User: The target is translation initiation factor IF-1 from Oceaniferula, possibly just one domain of it.

Target sequence: MFDPPITTTGTINDTSRKPTYDVTLPNGKIIIGHLPKSQAPLREVLQSGDVVNLELTPYDLEKARIVGVVSSSDVTSDQAPA

Starting antibody Fv: VH: QVQLTESGPGLVAPSQSLSITCTVSGFSLTSIGVHWVRQPPGKGLEWLVVIGFAGVTDYNSALKSRLSISKDNSKSQVFLKMNSLQTDDTAMYYCARGLLMDYWGQGTTLTVSS VL: DIELTQSPATLSVTPGDSVSLSCRASQSIDDYLHWYQQKSHESPRLLIKYASALESGIPSRFSGSGSGTDFTLSINSVETEDFGMYFCQQNFSDPPTFGGGTKLEIK

Structure prediction before any mutation:
Amino acid sequence: MFDPPITTTGTINDTSRKPTYDVTLPNGKIIIGHLPKSQAPLREVLQSGDVVNLELTPYDLEKARIVGVVSSSDVTSDQAPA
Amino acid sequence: QVQLTESGPGLVAPSQSLSITCTVSGFSLTSIGVHWVRQPPGKGLEWLVVIGFAGVTDYNSALKSRLSISKDNSKSQVFLKMNSLQTDDTAMYYCARGLLMDYWGQGTTLTVSS
Amino acid sequence: DIELTQSPATLSVTPGDSVSLSCRASQSIDDYLHWYQQKSHESPRLLIKYASALESGIPSRFSGSGSGTDFTLSINSVETEDFGMYFCQQNFSDPPTFGGGTKLEIK
């Protein structure tokens, strides 16, 4: 299924409502990211400060799908080259 | 609080067109999309169409040739049109908010009968 | 389009019984499966999102489980207000689709 590709990164800021997470976008806006069940081990290790890859939907600006981890807050490299 | 309300004609003759309006409050059409879903009497739910926050649309492929959707963000209204109505288009028509369809209107009944 | 098959079509139970309703997807939808209740003469109401997350305001006797293709809605100790239709819906892939529903009725 082809969705319009709106992708960005975001920083995890709250993990209290798994499988959803408050995620801060580069512009500072906080949205809700959902981490799919197929990534369940990640649900247990994500923490505030981790950077994740997001897919935004063309329908709801305020909700995103978390599709991967870019960097952990415990590592020195926190961004991939564009 | 979030509210959606459908309004439509009630009774329409075969071959005519349906026009129904979803009026929303408690959220902005510039942030969250609206879906239309119908339910024939005693039957299940059938998704019809969505209009997204930026105006992107997607249609039930079996009905696409007869459906159109539009909105007026400033009036908080979403408009559904369906052409070439037949008796099996008789149903309750609902609008619902967002990908999760977390809020629904009360629905409006369409009866297609001569 | 992803088909959702709900079973059984009808469950007849006595209040206090515990029940499970099944929804099966034609292909994997991860946990993008949502459950709705529709009482007689009412609009659908979201009960469970993302297979297992209880929506705010929904009684804790409702629970959901599953991922991939097989999903279950459970009601622990059915109350008289729970009778009605239950639908599953997926929004993993466009277009969103609904299951055919399970009617929960008094025995």

Where does the antibody sit?

Expert: Its heavy chain meets the target stretch from T57 to K63, while its light chain covers T20, the region from H34 to S38, R43 and R65. Structures and binding changes alike are computed rather than measured, reflecting how a structure prediction model rates each variant's interface. Antibody positions carry H: or L: for heavy or light, and target residues have no prefix. Numbering is sequential along each chain.

User: The first round changes Y to V at position L:50 and S to G at position L:93. What happens?

Expert: L:Y50 rests against T20 and H34, while L:S93 only grazes M1. Predicted affinity is much lower, so the start remains the working design. The model cannot place this variant reliably. Valine may lack the ring's reach, though the effects of the edits cannot be separated.

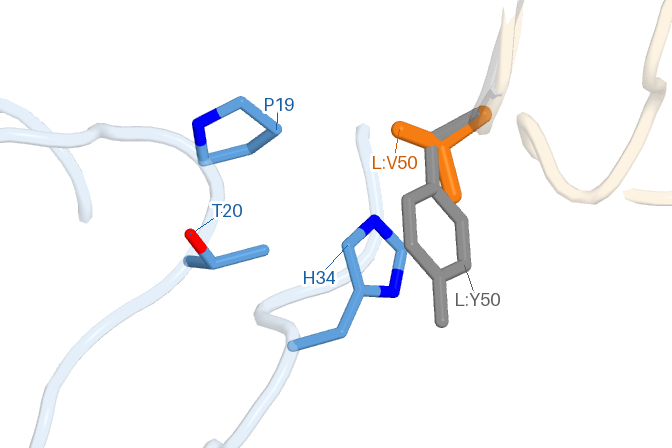
Y to V at position L:50, overlaid on the earlier pose, with the old side chain gray, the new one orange and target P19, T20 and H34 blue. These views use one predicted model apiece and draw its polar contacts as dashes; the text counts only contacts that most of the models share.

User: What about G to E at position H:33 and D to N at position H:58?

Expert: H:G33 shares a backbone hydrogen bond with Y59, which H:D58 brushes. The pair is expected to hurt and is dropped. No dependable pose emerges, but glutamate might crowd that close backbone approach.

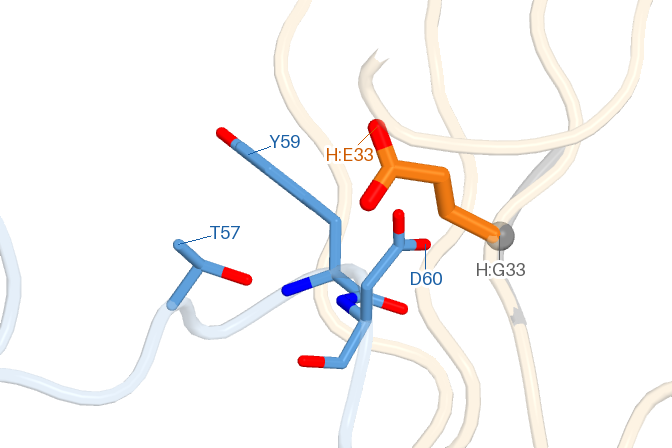
G to E at position H:33, overlaid on the earlier pose near T57, Y59 and D60.

User: And D to E at position L:31 with N to H at position L:91?

Expert: L:D31 forms a salt bridge with R43, hydrogen-bonds to H34 and the K37 backbone, and lies against P36 and K37. L:N91 scarcely reaches R65. Predicted affinity is about unchanged, and the working design stays. Glutamate preserves the H34 bond and salt bridge, suggesting that either acid serves. L:H91 touches F2 and bonds to R65 through its backbone, while L:D30 loses a hydrogen bond to S38.

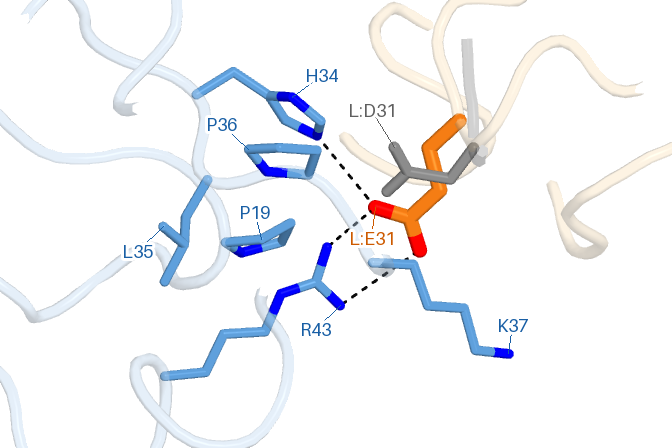
D to E at position L:31, with H34, P36, K37 and R43.

User: How do G to N at position H:33 and Y to D at position L:32 fare?

Expert: H:G33 holds the Y59 backbone. L:Y32 nestles against H34, P36 and R65, hydrogen-bonding to H34 and R65. The calculation strongly disfavors this pair, which is discarded without a trustworthy pose. Losing the broad ring, crowding Y59, or both could be responsible.

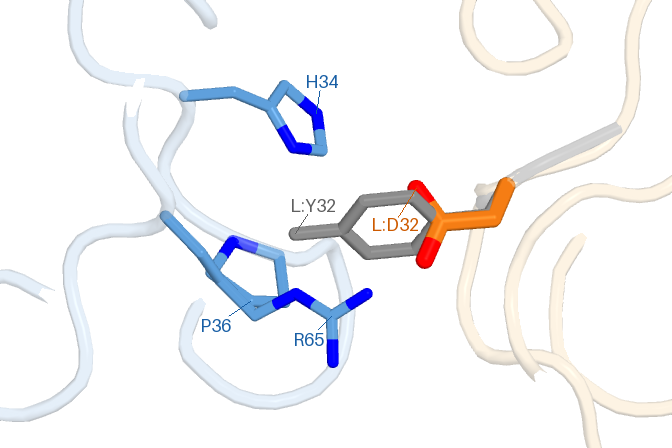
Y to D at position L:32, overlaid on the earlier pose beside H34, P36 and R65.

User: What comes of F to W at position H:53 and V to G at position H:56?

Expert: H:F53 lies across P58 through L61, with a backbone bond to Y59, and H:V56 contacts P58. This variant is predicted to bind far better and becomes the working design. Tryptophan reaches I6 and hydrogen-bonds to the T57 backbone, while glycine only skims M1 and F2. Elsewhere, H:I32 meets D60, H:H35 meets Y59, and H:T57 gains a backbone bond with M1. The larger ring, with its NH donor, plausibly suits this loop, although glycine may contribute by making room.

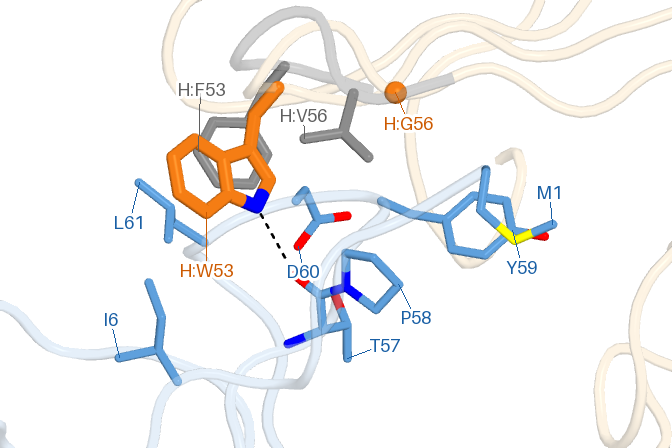
F to W at position H:53 and V to G at position H:56, with M1, I6 and T57 through L61.

User: What about L to H at position H:99 and L to F at position H:100?

Expert: H:L99 touches T57, Y59 and K63, and its backbone bonds to D60. H:L100 leans on K63. Predicted affinity is lower, so both leucines stay. Histidine keeps only T57, whereas phenylalanine still meets K63. L:Y32 gains bonds to H34 and R65, but the recent H:H35 and H:T57 contacts vanish. A poorer fit at H:99 may be the cost.

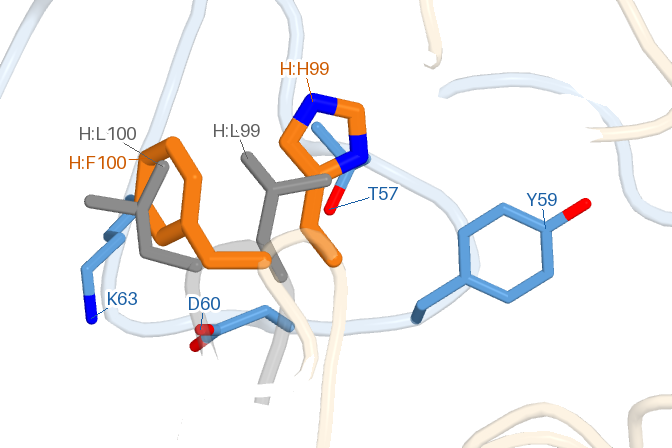
L to H at position H:99 and L to F at position H:100, with T57, Y59, D60 and K63.

User: And G to S at position H:33 with D to N at position H:58?

Expert: H:G33 still bonds to Y59, and H:D58 now grazes F2. By the model, the variant is much less likely to bind, and it is set aside. Its placement is uncertain. Even a small side chain may be too much at H:33, though the H:58 edit could share the blame.

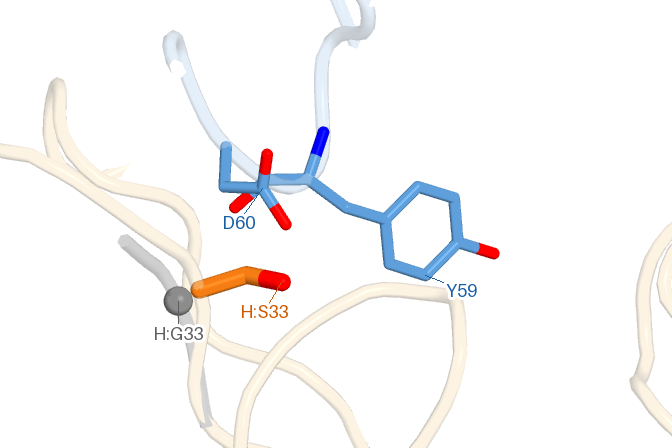
G to S at position H:33, overlaid on the earlier pose by Y59 and D60.

User: This round changes S to G at position H:31 and L to A at position H:100. What follows?

Expert: H:S31 pairs its backbone with that of L61, and H:L100 contacts K63. The edits are expected to hurt badly and are not kept. The model settles on no clear arrangement. Glycine might loosen the loop, and alanine might fall short of K63.

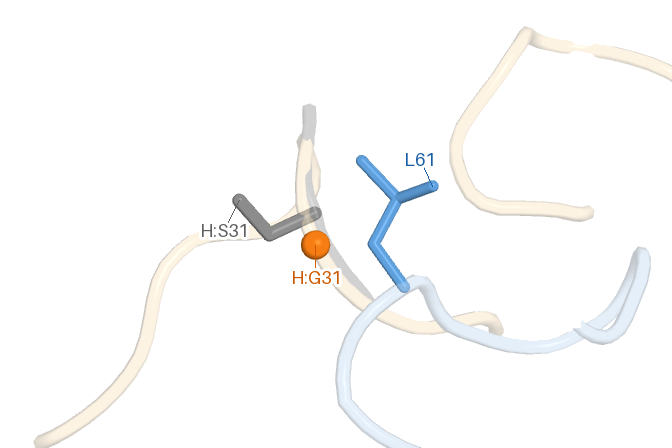
S to G at position H:31, overlaid on the earlier pose next to L61.

User: How about I to T at position H:32 and G to L at position H:56?

Expert: H:I32 sits against D60 and E62, while H:G56 hardly meets M1 and F2. The calculation disfavors the pair, leaving the working design unchanged. Leucine reaches M1 and P58, but threonine makes only faint contact and H:L99 loses K63. The smaller side chain at H:32 probably supports the target loop less well.

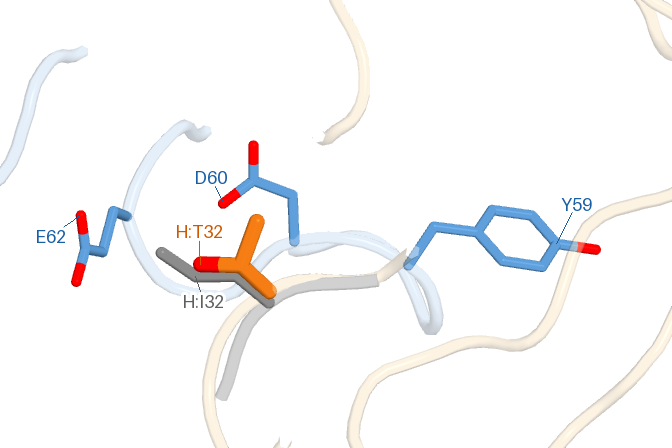
I to T at position H:32, with Y59, D60 and E62.

User: What do G to V at position H:33 and L to P at position H:100 do?

Expert: The old residues supply the Y59 backbone bond and a K63 contact, respectively. The variant is predicted to bind far worse and is rejected. With no credible pose, the reasons are tentative: branched valine could obstruct Y59, and proline could distort its own loop.

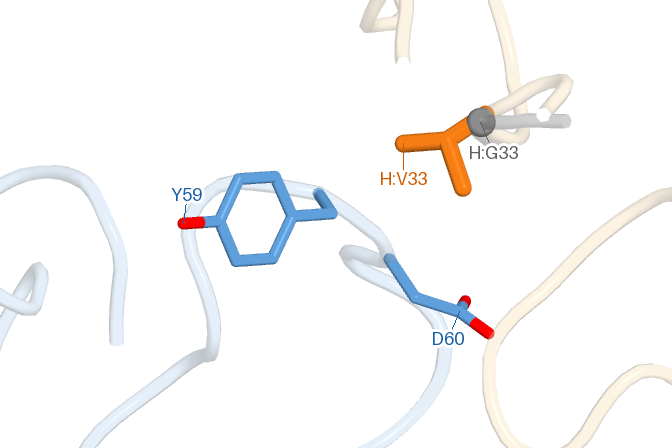
G to V at position H:33, with Y59 and D60.

User: And G to K at position H:56 with L to Y at position H:100?

Expert: H:G56 is at the fringe of M1 and F2, and H:L100 rests on K63. Predicted affinity is higher, so both edits enter the working design. Lysine lies against P58 and tyrosine keeps K63. H:W53 adds Y59 contact and a bond to the P58 backbone, although H:H35 and H:L99 lose Y59 and H:T57 loses M1. Lysine's long carbon chain may suit the proline, and tyrosine may cover K63 well, but neither edit is tested alone.

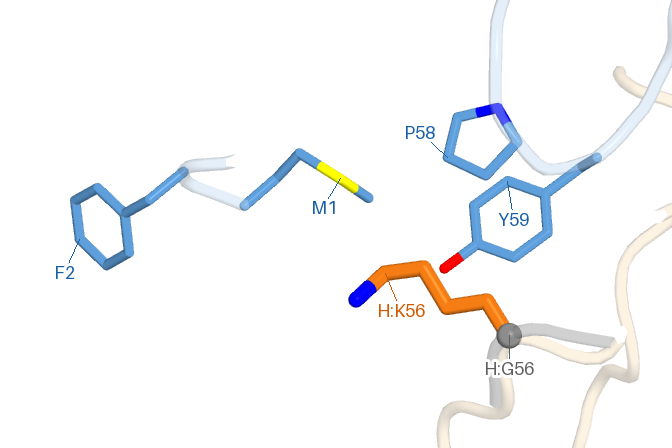
G to K at position H:56, with M1, F2, P58 and Y59.

User: What about A to I at position H:54 and D to G at position L:31?

Expert: H:A54 just brushes P58, while L:D31 bonds to H34 and pairs with R43. This round is heavily disfavored by the calculation, and neither edit stays. The new contacts cannot be read reliably. Glycine removes the charge facing R43, a likely penalty, and isoleucine may add unwelcome bulk.

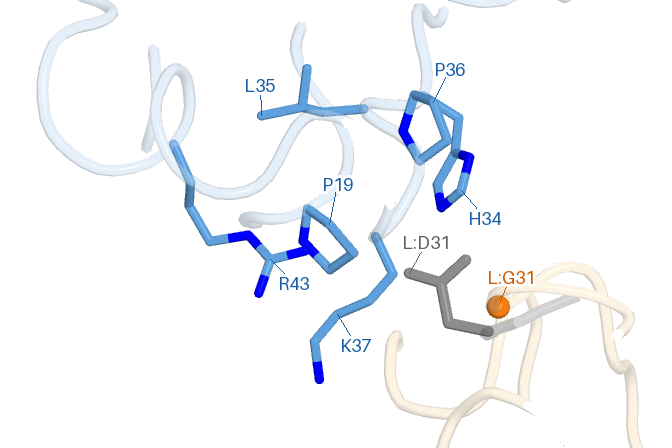
D to G at position L:31, with H34, P36, K37 and R43.

User: How do D to Y at position L:31 and Y to N at position L:50 turn out?

Expert: L:D31 engages H34 and R43, and L:Y50 covers T20 and H34. Binding is far less likely, by the model, so both originals remain. No convincing pose results. Giving up both the acid and the ring at their sites plausibly undermines the patch around H34.

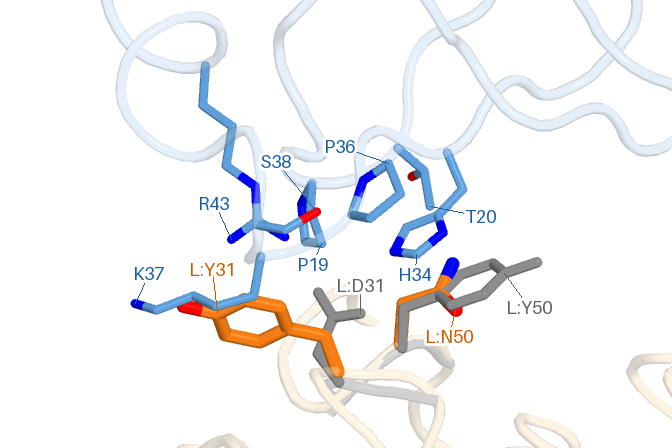
D to Y at position L:31 and Y to N at position L:50, overlaid on the earlier pose near T20, H34 and R43.

User: And I to T at position H:32 with W to F at position H:53?

Expert: H:I32 contacts D60 and E62. H:W53 spans I6 and P58 through L61, bonding to the T57 and P58 backbones. The pair is predicted to bind worse and is dropped. Phenylalanine still covers the loop but loses I6 and those bonds, and threonine again makes little contact. Either loss could matter.

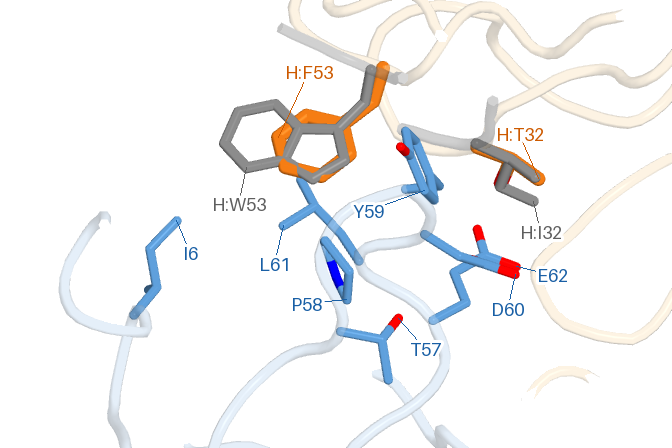
W to F at position H:53 and I to T at position H:32, with I6 and T57 through E62.

User: What comes of S to A at position H:31 and A to G at position H:54?

Expert: H:S31 has its backbone bond with L61, and H:A54 lightly touches P58. These edits are expected to help and join the working design. Alanine retains the bond and glycine still grazes P58, so the contacts do not explain the gain.

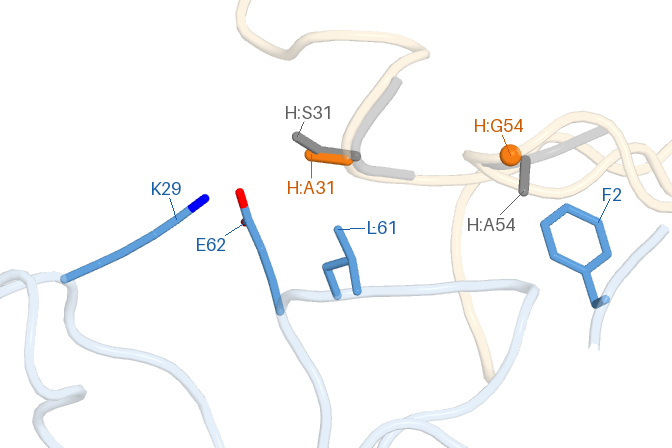
S to A at position H:31 and A to G at position H:54, with F2, K29, L61 and E62.

User: Which design comes out best overall?

Expert: The current working design, with H:A31, H:W53, H:G54, H:K56, H:Y100 and the original light chain. It is predicted to bind far better than the start, with a confidently modelled interface.

Final sequences: VH: QVQLTESGPGLVAPSQSLSITCTVSGFSLTAIGVHWVRQPPGKGLEWLVVIGWGGKTDYNSALKSRLSISKDNSKSQVFLKMNSLQTDDTAMYYCARGLYMDYWGQGTTLTVSS VL: DIELTQSPATLSVTPGDSVSLSCRASQSIDDYLHWYQQKSHESPRLLIKYASALESGIPSRFSGSGSGTDFTLSINSVETEDFGMYFCQQNFSDPPTFGGGTKLEIK

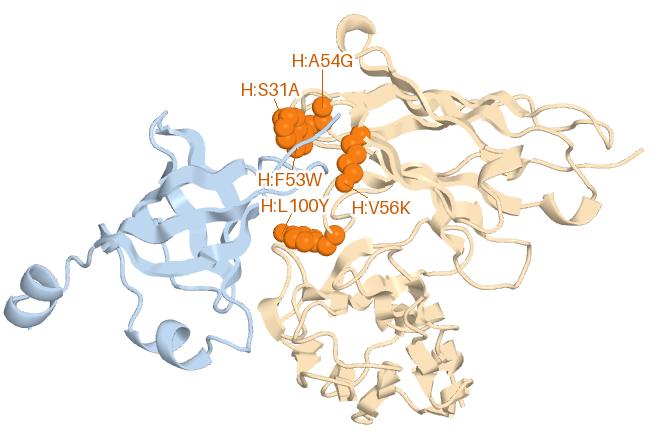
The whole final complex, with the target pale blue, the binder pale orange and side chains that differ from the start as orange spheres.

User: What does this target want from a binder?

Expert: Since the edits come in pairs, individual preferences are inferences. Along T57 to K63, the predictions favor tryptophan at H:53 for broad contact and hydrogen bonding, glycine at H:33 for a close backbone approach, and the nonpolar H:I32 and H:L99. They also favor H:A31, which keeps the L61 bond, together with H:G54, and H:K56 against P58 together with H:Y100 against K63. On the light chain, they favor an acid at L:31 facing R43 and tyrosines at L:32 and L:50 around H34.

The predictions argue against adding a side chain at H:33, shrinking H:32 to threonine, putting alanine or proline at H:100, or giving up that light-chain acid or either ring.